The binding site on this target mixes several kinds of chemistry in a small area. A strand offers backbone edges and small polar side chains, an exposed tyrosine and two valines offer patches for packing, and charged side chains of both signs sit around the rim. A binder has to cover the greasy spots, pair with the exposed strand and place its own charges carefully, all at once.

The target is a Laminin G domain protein from Planctomycetota, and the binder is a nanobody, a single antibody domain that makes most of its contacts through three loops, CDR1 to CDR3. Every structure and every outcome described here is computed, not measured. Residues are numbered sequentially along each chain, not by an antibody scheme.

Target sequence: MPAYGRTMATLAMLILLLPTFAHAEEESPAKELETVAKDDFETNSKQWEFLDSDSWQYTVVNDRGILSQYVRESDYKPPHRSPLHVALLKEHAVSDFELTVSVRSTVEEYPHRDACLFFGYVDSAHFYYVHLGKLGDPHCNQIFIVNGADRKAISVTTTEGTPWDDEWHRVKIVRDVESGKIEIYFDDFKTPAMTAEDTTFKAGRVGVGSFDDCADWDDFELRGVPAEVAESAEAEK

Starting binder sequence: QVQLVETGGGLVQPGGSLRLSCTASGFTFSLYLMTWYRQAPGKQRELVAVINTDGSRSNYTDSVRGRFTISRDNTKNMVYLQMNSLKPEDTAVYYCNVHGGDSWGQGTQVTVSS

Predicted structure:
């Protein structure tokens, strides 16, 4: 007669080895960030400093106030190769932060059509920016650093392009200074479109603009840890 | 409700000039960036020129820069397009709108032909 599996006692001895499992690493609680600034552009753009002042205009579209960057030409001349259209939030700088904003194009599609977001902005030679390009390449659709030299791509991951167009799209930036984390989200806030790790700038101002293009902006929100605002004498000129 | 009425189109020989006008109503005109667009047969509508709220700054697509001039009169709720040195490739229906707007008038036909 075949045996009926009388080995149940062996399983009990194996169970005694389970207490040796290492404790699984517990994820840290999400950092609670406070609202630093919001701008829905309902009536004005007074919270913003424009480095290329002649390219920006508060306006209304479909009964909503927006900030338009509507001129490709710029009289702003940065000290290093970097974006020519820069709007910076006044009076606020942050270390760790989350930033959200709506963006759309008002020009016909082409491969290097871009919008940019700025962060860790210390001065015109020291900042990060993200380039949201329609098609990705080493100079387009990347996270950049400007550190006393022409922009340098620092992206760890990116995509083949950012699919922005003449409809409103949401952009989010998440920054953790201690880890060096930079994450860029486009429309889907679950999976980053771009990532980088860099600890060069610990705090700075934030902003929106473009390298040499046009874009409309709305519904800005900055949540983060307040930091001291760097002197912006160049921006005041 | 936004209403836009374009006038001033017509048939003109190459090298000629036309002045388009746009009358706007249904919104506070002086708060709006205004844009001229054009649409040639079988093509998508394209931006031609944009002008800021007080008329002090404008921009143009490259194919018309130096030949076309956008202007506005906020006391009359009007925007204009002066078109000089017209070429056959300028043939299109021309539309004004608020910049980035989605309400359209009937447009005005410009035909440049010998």
């Amino acid at each position: 007669m075949p045996a009926y599996g009388r080995t149940m006692a062996t399983l009990a001895m194996l169970i005694l080895l389970l207490p040796t499992f290492a404790h699984a690493e517990e994820e840290s609680p999400a950092k609670e960030l406070e609202t630093v600034a919001k701008d829905d552009f309902e009536t004005n753009s007074k919270q913003w400093e424009f480095l290329d002042s002649d390219s920006w205009q508060y306006t209304v579209v479909n009964d909503r106030g927006i900030l338009s960057q509507y001129v490709r030409e710029s009289d702003y001349k940065p000290p290093h190769r970097s974006p020519l259209h820069v709007a910076l939030l006044k009076e606020h700088a942050v270390s760790d932060f989350e930033l959200t904003v709506s963006v759309r194009s008002t020009v016909e599609e082409y491969p290097h059509r871009d919008a940019c977001l700025f962060f860790g902005y210390v001065d015109s030679a020291h900042f990060y920016y993200v380039h949201l390009g329609k098609l990705g390449d080493p100079h387009c659709n990347q996270i950049f650093i400007v550190n006393g030299a022409d922009r340098k791509a620092i992206s760890v991951t990116t995509t083949e392009g950012t699919p922005w167009d003449d409809e409103w799209h949401r952009v989010k930036i998440v920054r953790d200074v201690e880890s060096g984390k930079i994450e860029i989200y486009f429309d889907d806030f679950k999976t980053p479109a771009m990532t980088a790790e860099d600890t060069t700038f610990k705090a700075g101002r934030v902003g929106v603009g473009s390298f040499d293009d046009c874009a409309d902006w709305d519904d800005f929100e900055l949540r983060g840890v307040p930091a001291e605002v760097a002197e912006s004498a160049e921006a005041e000129k | 409700q936004v209403q836009l009425v374009e006038t001033g189109g017509g048939l003109v020989q190459p090298g000629g000039s036309l002045r388009l006008s746009c009358t706007a109503s249904g919104f506070t005109f002086s708060l709006y960036l205004m844009t001229w667009y054009r649409q040639a047969p079988g093509k998508q509508r394209e931006l031609v020129a944009v002008i800021n709220t007080d008329g002090s700054r404008s921009n143009y697509t490259d194919s018309v820069r130096g030949r076309f001039t956008i202007s506005r009169d906020n006391t009359k709720n009007m925007v204009y397009l002066q078109m000089n040195s017209l070429k056959p490739e300028d043939t299109a229906v021309y539309y004004c709108n608020v910049h980035g707007g989605d309400s359209w008038g009937q447009g005005t036909q410009v035909t440049v032909s010998s």

In the starting model, CDR1 lies along target residues Thr59 and Val60, with binder Leu33 packing on Gln57, Thr59 and Tyr70. CDR2 covers Tyr70 and Val71, and binder Arg57 hydrogen-bonds to the backbone of Asp54. CDR3 contributes mainly His99, against Thr106. In the framework, binder Arg65 forms a salt bridge with Glu73, while binder Glu46 sits near the like-charged Glu108. This design is the first reference.

**Design 1: L33N + G100D**

L33N + G100D / the target: predicted strongly unfavorable. In the reference, Leu33 (CDR1) packs on Gln57, Thr59 and Tyr70 and its backbone hydrogen-bonds to Thr59, while Gly100 (CDR3) only grazes Val61 and Arg104. The model of the variant has no reliable binding pose, so there are no new contacts to compare. Asparagine is a poorer packing partner than leucine, which may contribute, but the two changes are not separated here. The reference stays.

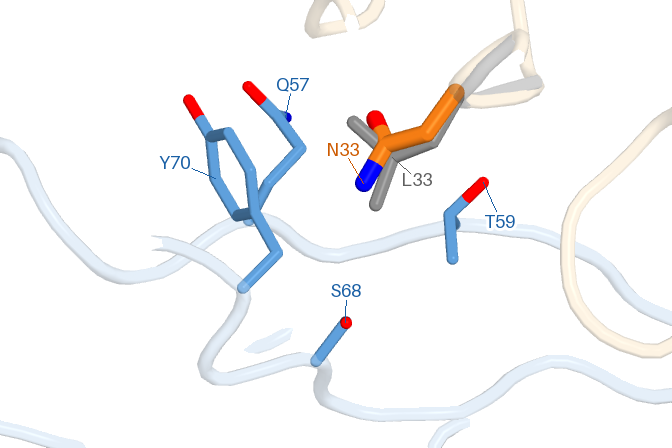
Close-up of L33N laid onto the earlier design's pose, with the old side chain gray, the new one orange and target residues Gln57, Thr59, Ser68 and Tyr70 blue. In every panel, a dashed line is a polar contact in that particular model; some don't hold up in repeat predictions, and the text doesn't count them.

**Design 2: G100L**

G100L, applied to this binder, is predicted to yield a much looser binder of the target. Gly100 makes only marginal contact with Val61 and Arg104, and with leucine the model again fails to settle on a trustworthy pose. A plausible reason is size: glycine has no side chain, and leucine brings a bulky one into the middle of CDR3. The reference is unchanged.

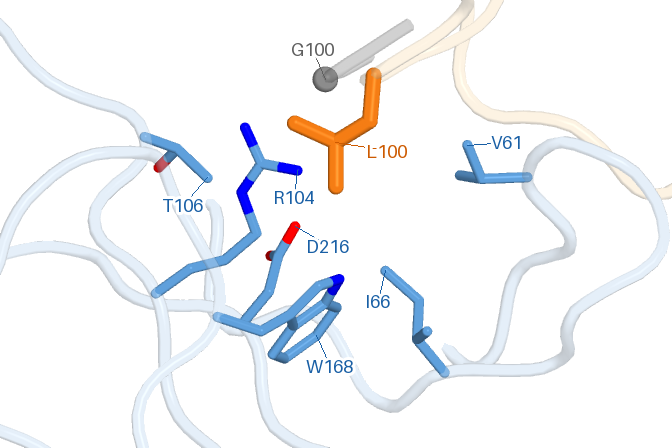
Close-up of G100L, with target residues Val61, Ile66, Arg104, Thr106, Trp168 and Asp216.

**Design 3: Y32H**

Y32H against the reference: predicted better. Tyr32, in CDR1, packs on target Val60. His32 keeps that packing, and its side chain adds a hydrogen bond to the backbone of Val60. The likely benefit is a polar contact gained without giving up the packing. This design becomes the reference.

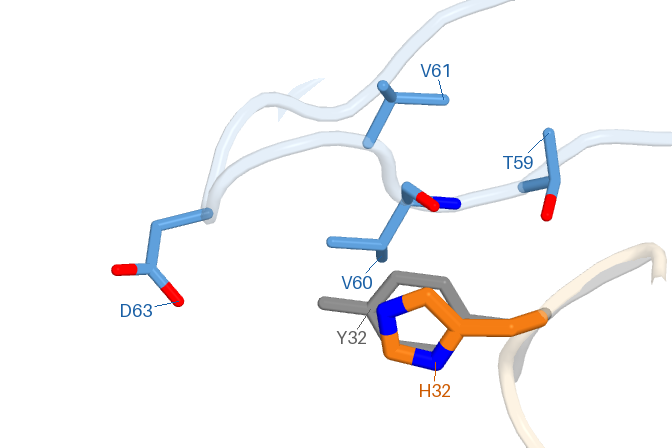
Close-up of Y32H, with target residues Thr59, Val60, Val61 and Asp63.

**Design 4: L31Q + L33K**

L31Q + L33K / the target: predicted strongly unfavorable. Both leucines are in CDR1, and both hydrogen-bond to Thr59 through their backbones; Leu33 also packs on Gln57, Thr59 and Tyr70. The variant's placement is too uncertain to read contacts from. Putting a charged lysine where leucine packs is a plausible cost, though the share of each change is unknown. The reference holds.

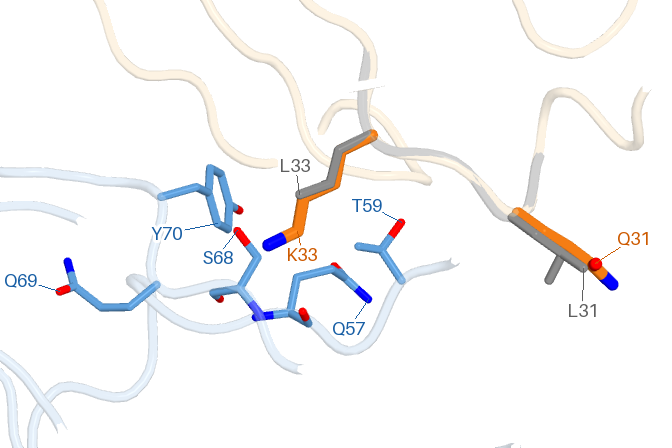
Close-up of L33K and L31Q laid onto the earlier design's pose, with target residues Gln57, Thr59, Ser68, Gln69 and Tyr70.

**Design 5: L31R + G100S**

L31R + G100S, applied to this binder, is expected to give a much looser binder of the target. Leu31 offers a backbone hydrogen bond to Thr59, and Gly100 lies at the margin of Val61, Asn62 and Arg104. Neither replacement can be assigned contacts, because the predicted complex is not confident. The pair alone does not show which change does the damage. The reference is kept.

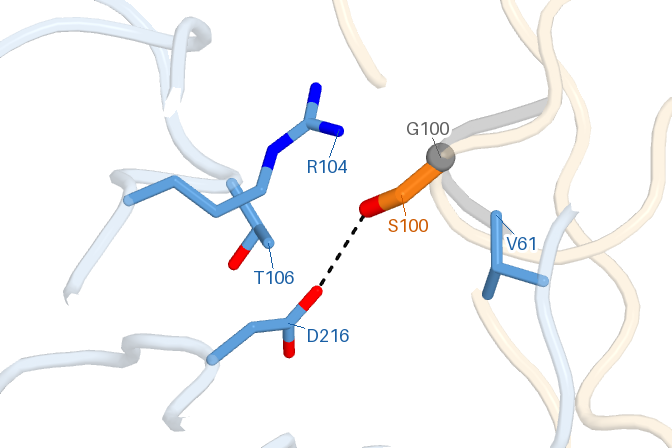
Close-up of G100S, with target residues Val61, Arg104, Thr106 and Asp216.

**Design 6: N59D + D102Y**

N59D + D102Y against the reference: predicted far better. In CDR2, the Asn59 side chain hydrogen-bonds to the backbone of Tyr70 and packs on Val71; Asp59 keeps the packing and bonds to the backbone of Arg72 instead. In CDR3, Asp102 hardly meets Asn62, whereas Tyr102 packs on it and hydrogen-bonds to Arg104 and to the backbone of Asp166. Binder Gln44 also gains contacts with Glu108 and Glu109. The larger, aromatic Tyr102 plausibly covers more of the target, but the credit cannot be divided between the two changes. This design becomes the reference.

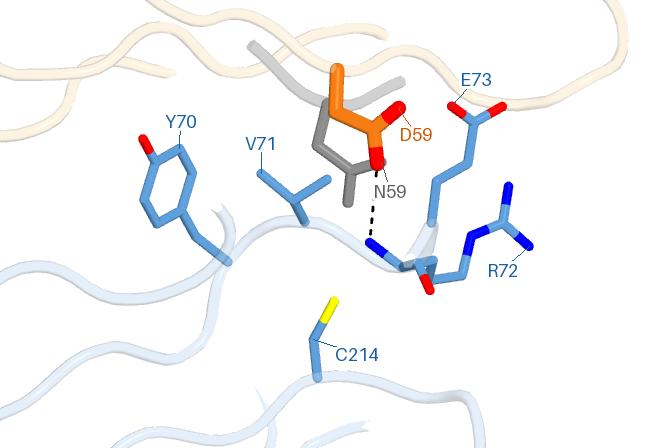
Close-up of N59D, with target residues Tyr70, Val71, Arg72, Glu73 and Cys214.

**Design 7: G100S**

G100S / the target: predicted strongly unfavorable, this time as a single change. The backbone hydrogen bond from position 100 to Arg104 survives, but contacts elsewhere disappear: Gln44 with the backbone of Glu109, Glu46 with Glu108, and Val98 with Val61. Even a small side chain here may disturb how the binder sits. The reference stands.

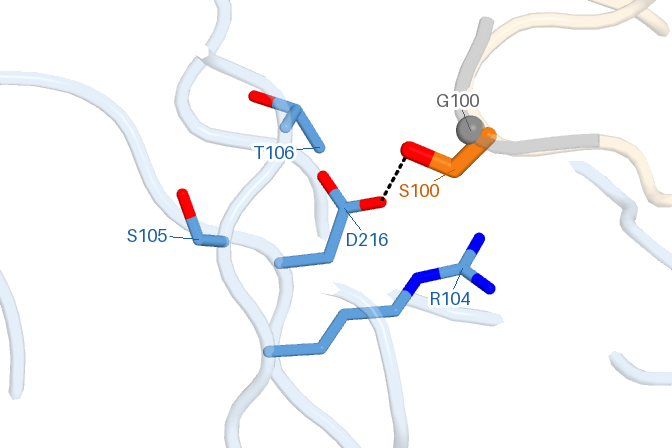
Close-up of G100S, with target residues Arg104, Ser105, Thr106 and Asp216.

**Design 8: G100A**

G100A, applied to this binder, is predicted to yield a looser binder of the target. Ala100 keeps the backbone hydrogen bond to Arg104 and even packs on Thr106, yet Gln44 loses its contacts with Glu108 and Glu109, and Glu46 its packing on Glu108. The local gain evidently does not compensate, which again suggests that position 100 has little room for a side chain. The reference remains.

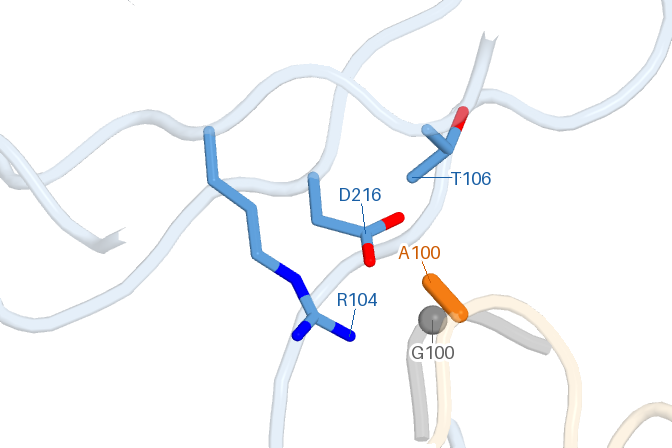
Close-up of G100A, with target residues Arg104, Thr106 and Asp216.

**Design 9: T53I**

T53I against the reference: predicted about equivalent. Thr53, in CDR2, packs on Gln57 and hydrogen-bonds to it through both side chain and backbone. Ile53 keeps only the packing, and Gln44 no longer packs on Glu108. Isoleucine's larger greasy surface may offset the lost polar contacts. The change is not carried forward.

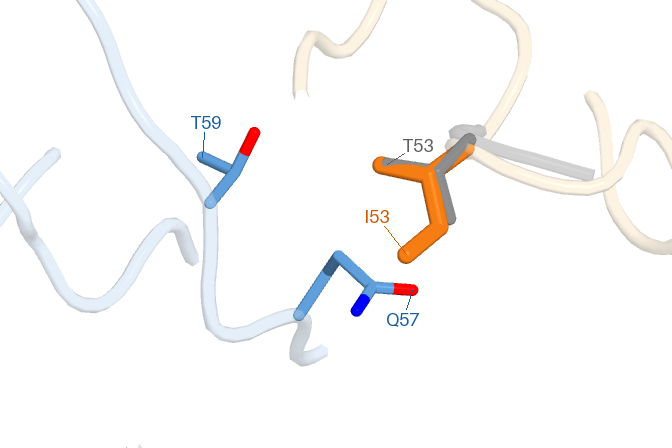
Close-up of T53I, with target residues Gln57 and Thr59.

**Design 10: V98N**

V98N / the target: predicted favorable. Val98, in CDR3, packs on Val61, while Asn98 scarcely reaches it, so the position's own contacts do not explain the gain. Around it, Tyr37 gains a hydrogen bond to the backbone of Thr106, and His99 gains one to Ser68 and a backbone one to Arg104. In exchange, His99 loses its bond to Thr106, and Tyr102 those to Arg104 and Asp166. A rearranged CDR3 may be responsible. This design becomes the reference.

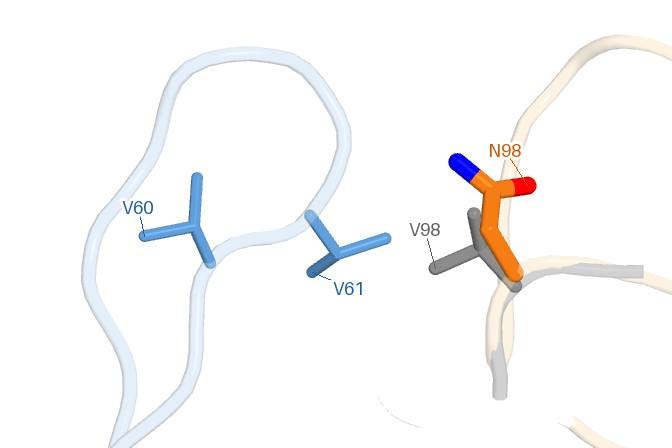
Close-up of V98N, with target residues Val60 and Val61.

**Design 11: N52K + G100N**

N52K + G100N, applied to this binder, is predicted to yield a much looser binder of the target. Asn52, in CDR2, hydrogen-bonds to Tyr70 and packs on it; Lys52 packs on Gln57 and Tyr70 without the hydrogen bond. At position 100, the backbone bond to Arg104 stays and the one to Asn62 goes. Thr53 also loses its backbone bond to Gln57. A side chain at position 100 is a plausible contributor, but the effect of N52K is not isolated. The reference is retained.

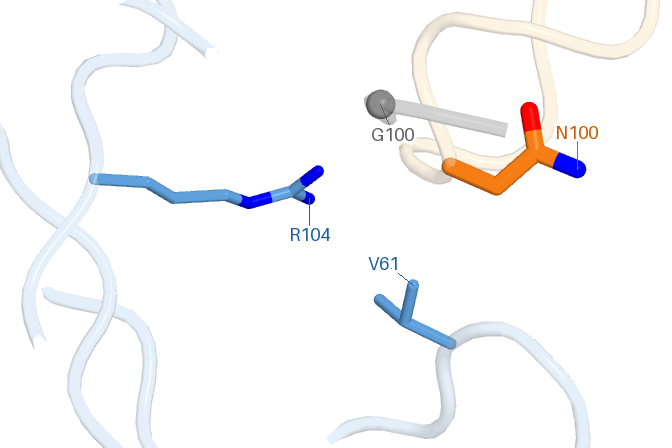
Close-up of G100N, with target residues Val61 and Arg104.

**Design 12: R57I + Y102P**

R57I + Y102P against the reference: predicted worse. The Arg57 side chain, in CDR2, hydrogen-bonds to the backbone of Asp54 and packs on Tyr70 and Val71; Ile57 packs on Asp54 and Tyr70 only. Pro102 still packs on Asn62 but loses the backbone hydrogen bond that Tyr102 makes there. Isoleucine cannot replace arginine's polar contact, which may be part of the cost; the pair leaves the shares open. The reference is unchanged.

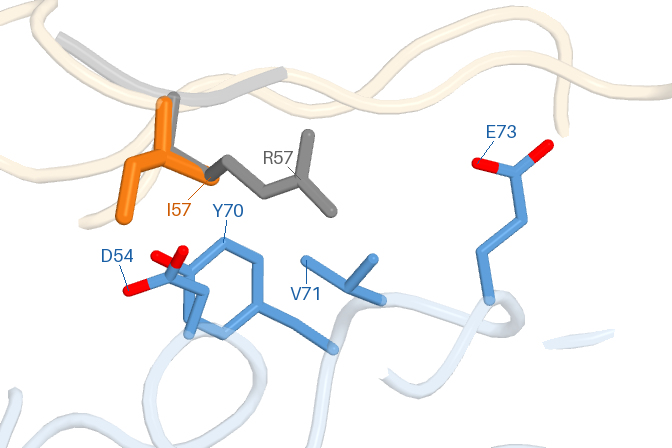
Close-up of R57I, with target residues Asp54, Tyr70, Val71 and Glu73.

**Design 13: L33Y**

L33Y / the target: predicted strongly unfavorable. Leu33 packs on Thr59 and Tyr70 and makes its backbone hydrogen bond to Thr59. With tyrosine, the model gives no dependable pose. Tyrosine is larger than leucine and carries a polar hydroxyl, so it may simply not fit the same space. The reference stays in place.

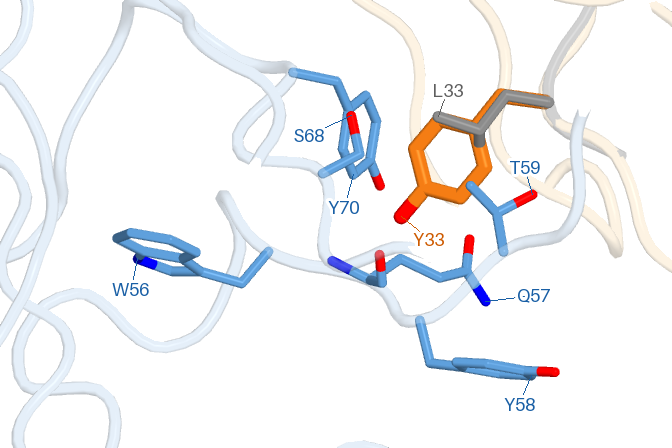
Close-up of L33Y laid onto the earlier design's pose, with target residues Trp56, Gln57, Tyr58, Thr59, Ser68 and Tyr70.

**Design 14: G101A**

G101A, applied to this binder, is predicted to yield a binder equivalent to the reference. Gly101, in CDR3, sits at the fringe of Val61 and Asn62, and Ala101 does the same. The neighboring Gly100 loses its backbone hydrogen bond to Asn62, with no clear predicted penalty. The added methyl group is small, which may be why it is tolerated. The reference is kept.

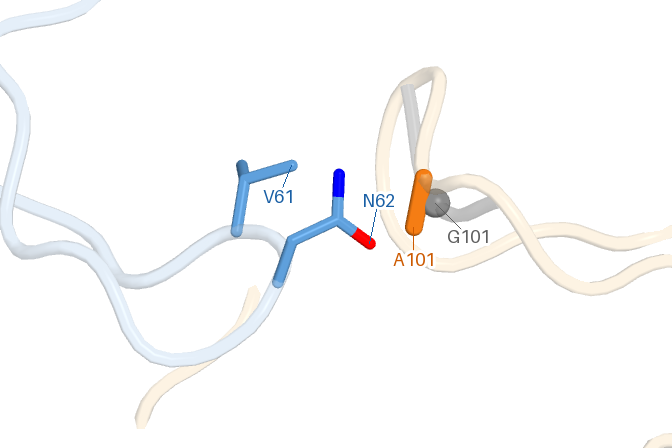
Close-up of G101A, with target residues Val61 and Asn62.

**Design 15: R57Q**

R57Q against the reference: predicted worse. Gln57 retains the contacts of Arg57: the side-chain hydrogen bond to the backbone of Asp54 and the packing on Tyr70 and Val71. The contact pattern therefore does not account for the loss. One possibility is the missing positive charge close to the acidic Asp54. The reference stands.

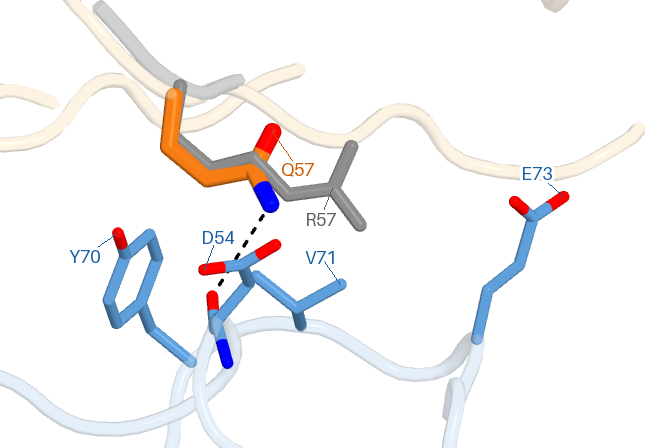
Close-up of R57Q, with target residues Asp54, Tyr70, Val71 and Glu73.

**The best design and what the target wants**

The best design overall carries Y32H, N59D, D102Y and V98N, and is predicted to be far better than the starting binder.

Final binder sequence: QVQLVETGGGLVQPGGSLRLSCTASGFTFSLHLMTWYRQAPGKQRELVAVINTDGSRSDYTDSVRGRFTISRDNTKNMVYLQMNSLKPEDTAVYYCNNHGGYSWGQGTQVTVSS

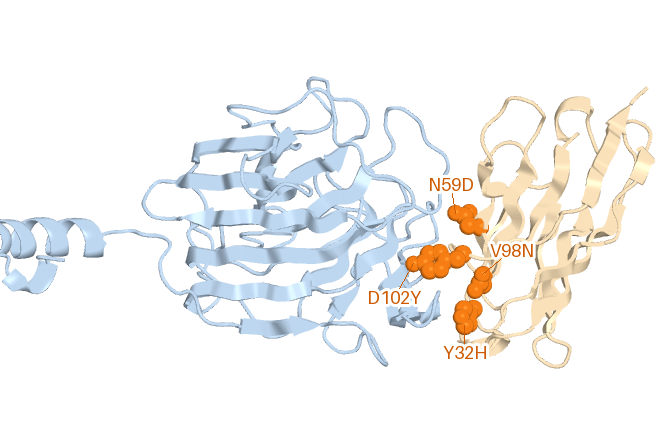
The whole final complex, with the target pale blue, the binder pale orange and the side chains that differ from the start shown as orange spheres.

On the CDR1 side, the predictions favor leucine at position 33, packed on target Thr59 and Tyr70. Tyrosine alone fails there, and asparagine and lysine fail in company with other changes. Position 32 favors histidine, which both packs on Val60 and bonds to its backbone. Leu31 is best left alone for now, since it was only ever changed alongside another residue.

In CDR2, the predictions favor arginine at position 57, near Asp54; glutamine is worse even with the same contacts. Position 53 accepts either threonine or isoleucine against Gln57. Asp59, beside Val71 and Arg72, belongs to a strongly favorable pair with Tyr102, which packs on Asn62, but neither has been tested alone. Asn52 suits Tyr70 in the model, though its own importance is unproven.

In CDR3, the clearest warning concerns position 100. Glycine is favored, and alanine, serine and leucine each weaken the predicted binding on their own, so side chains there are best avoided. Position 101 is more forgiving and takes alanine without a predicted loss. Asparagine is favored over valine at position 98, for reasons the contacts leave unclear. Overall, the predictions favor a compact greasy anchor on Thr59 and Tyr70, polar side chains that reach the target's backbone, a positive charge near Asp54, and a CDR3 kept bare at its glycine.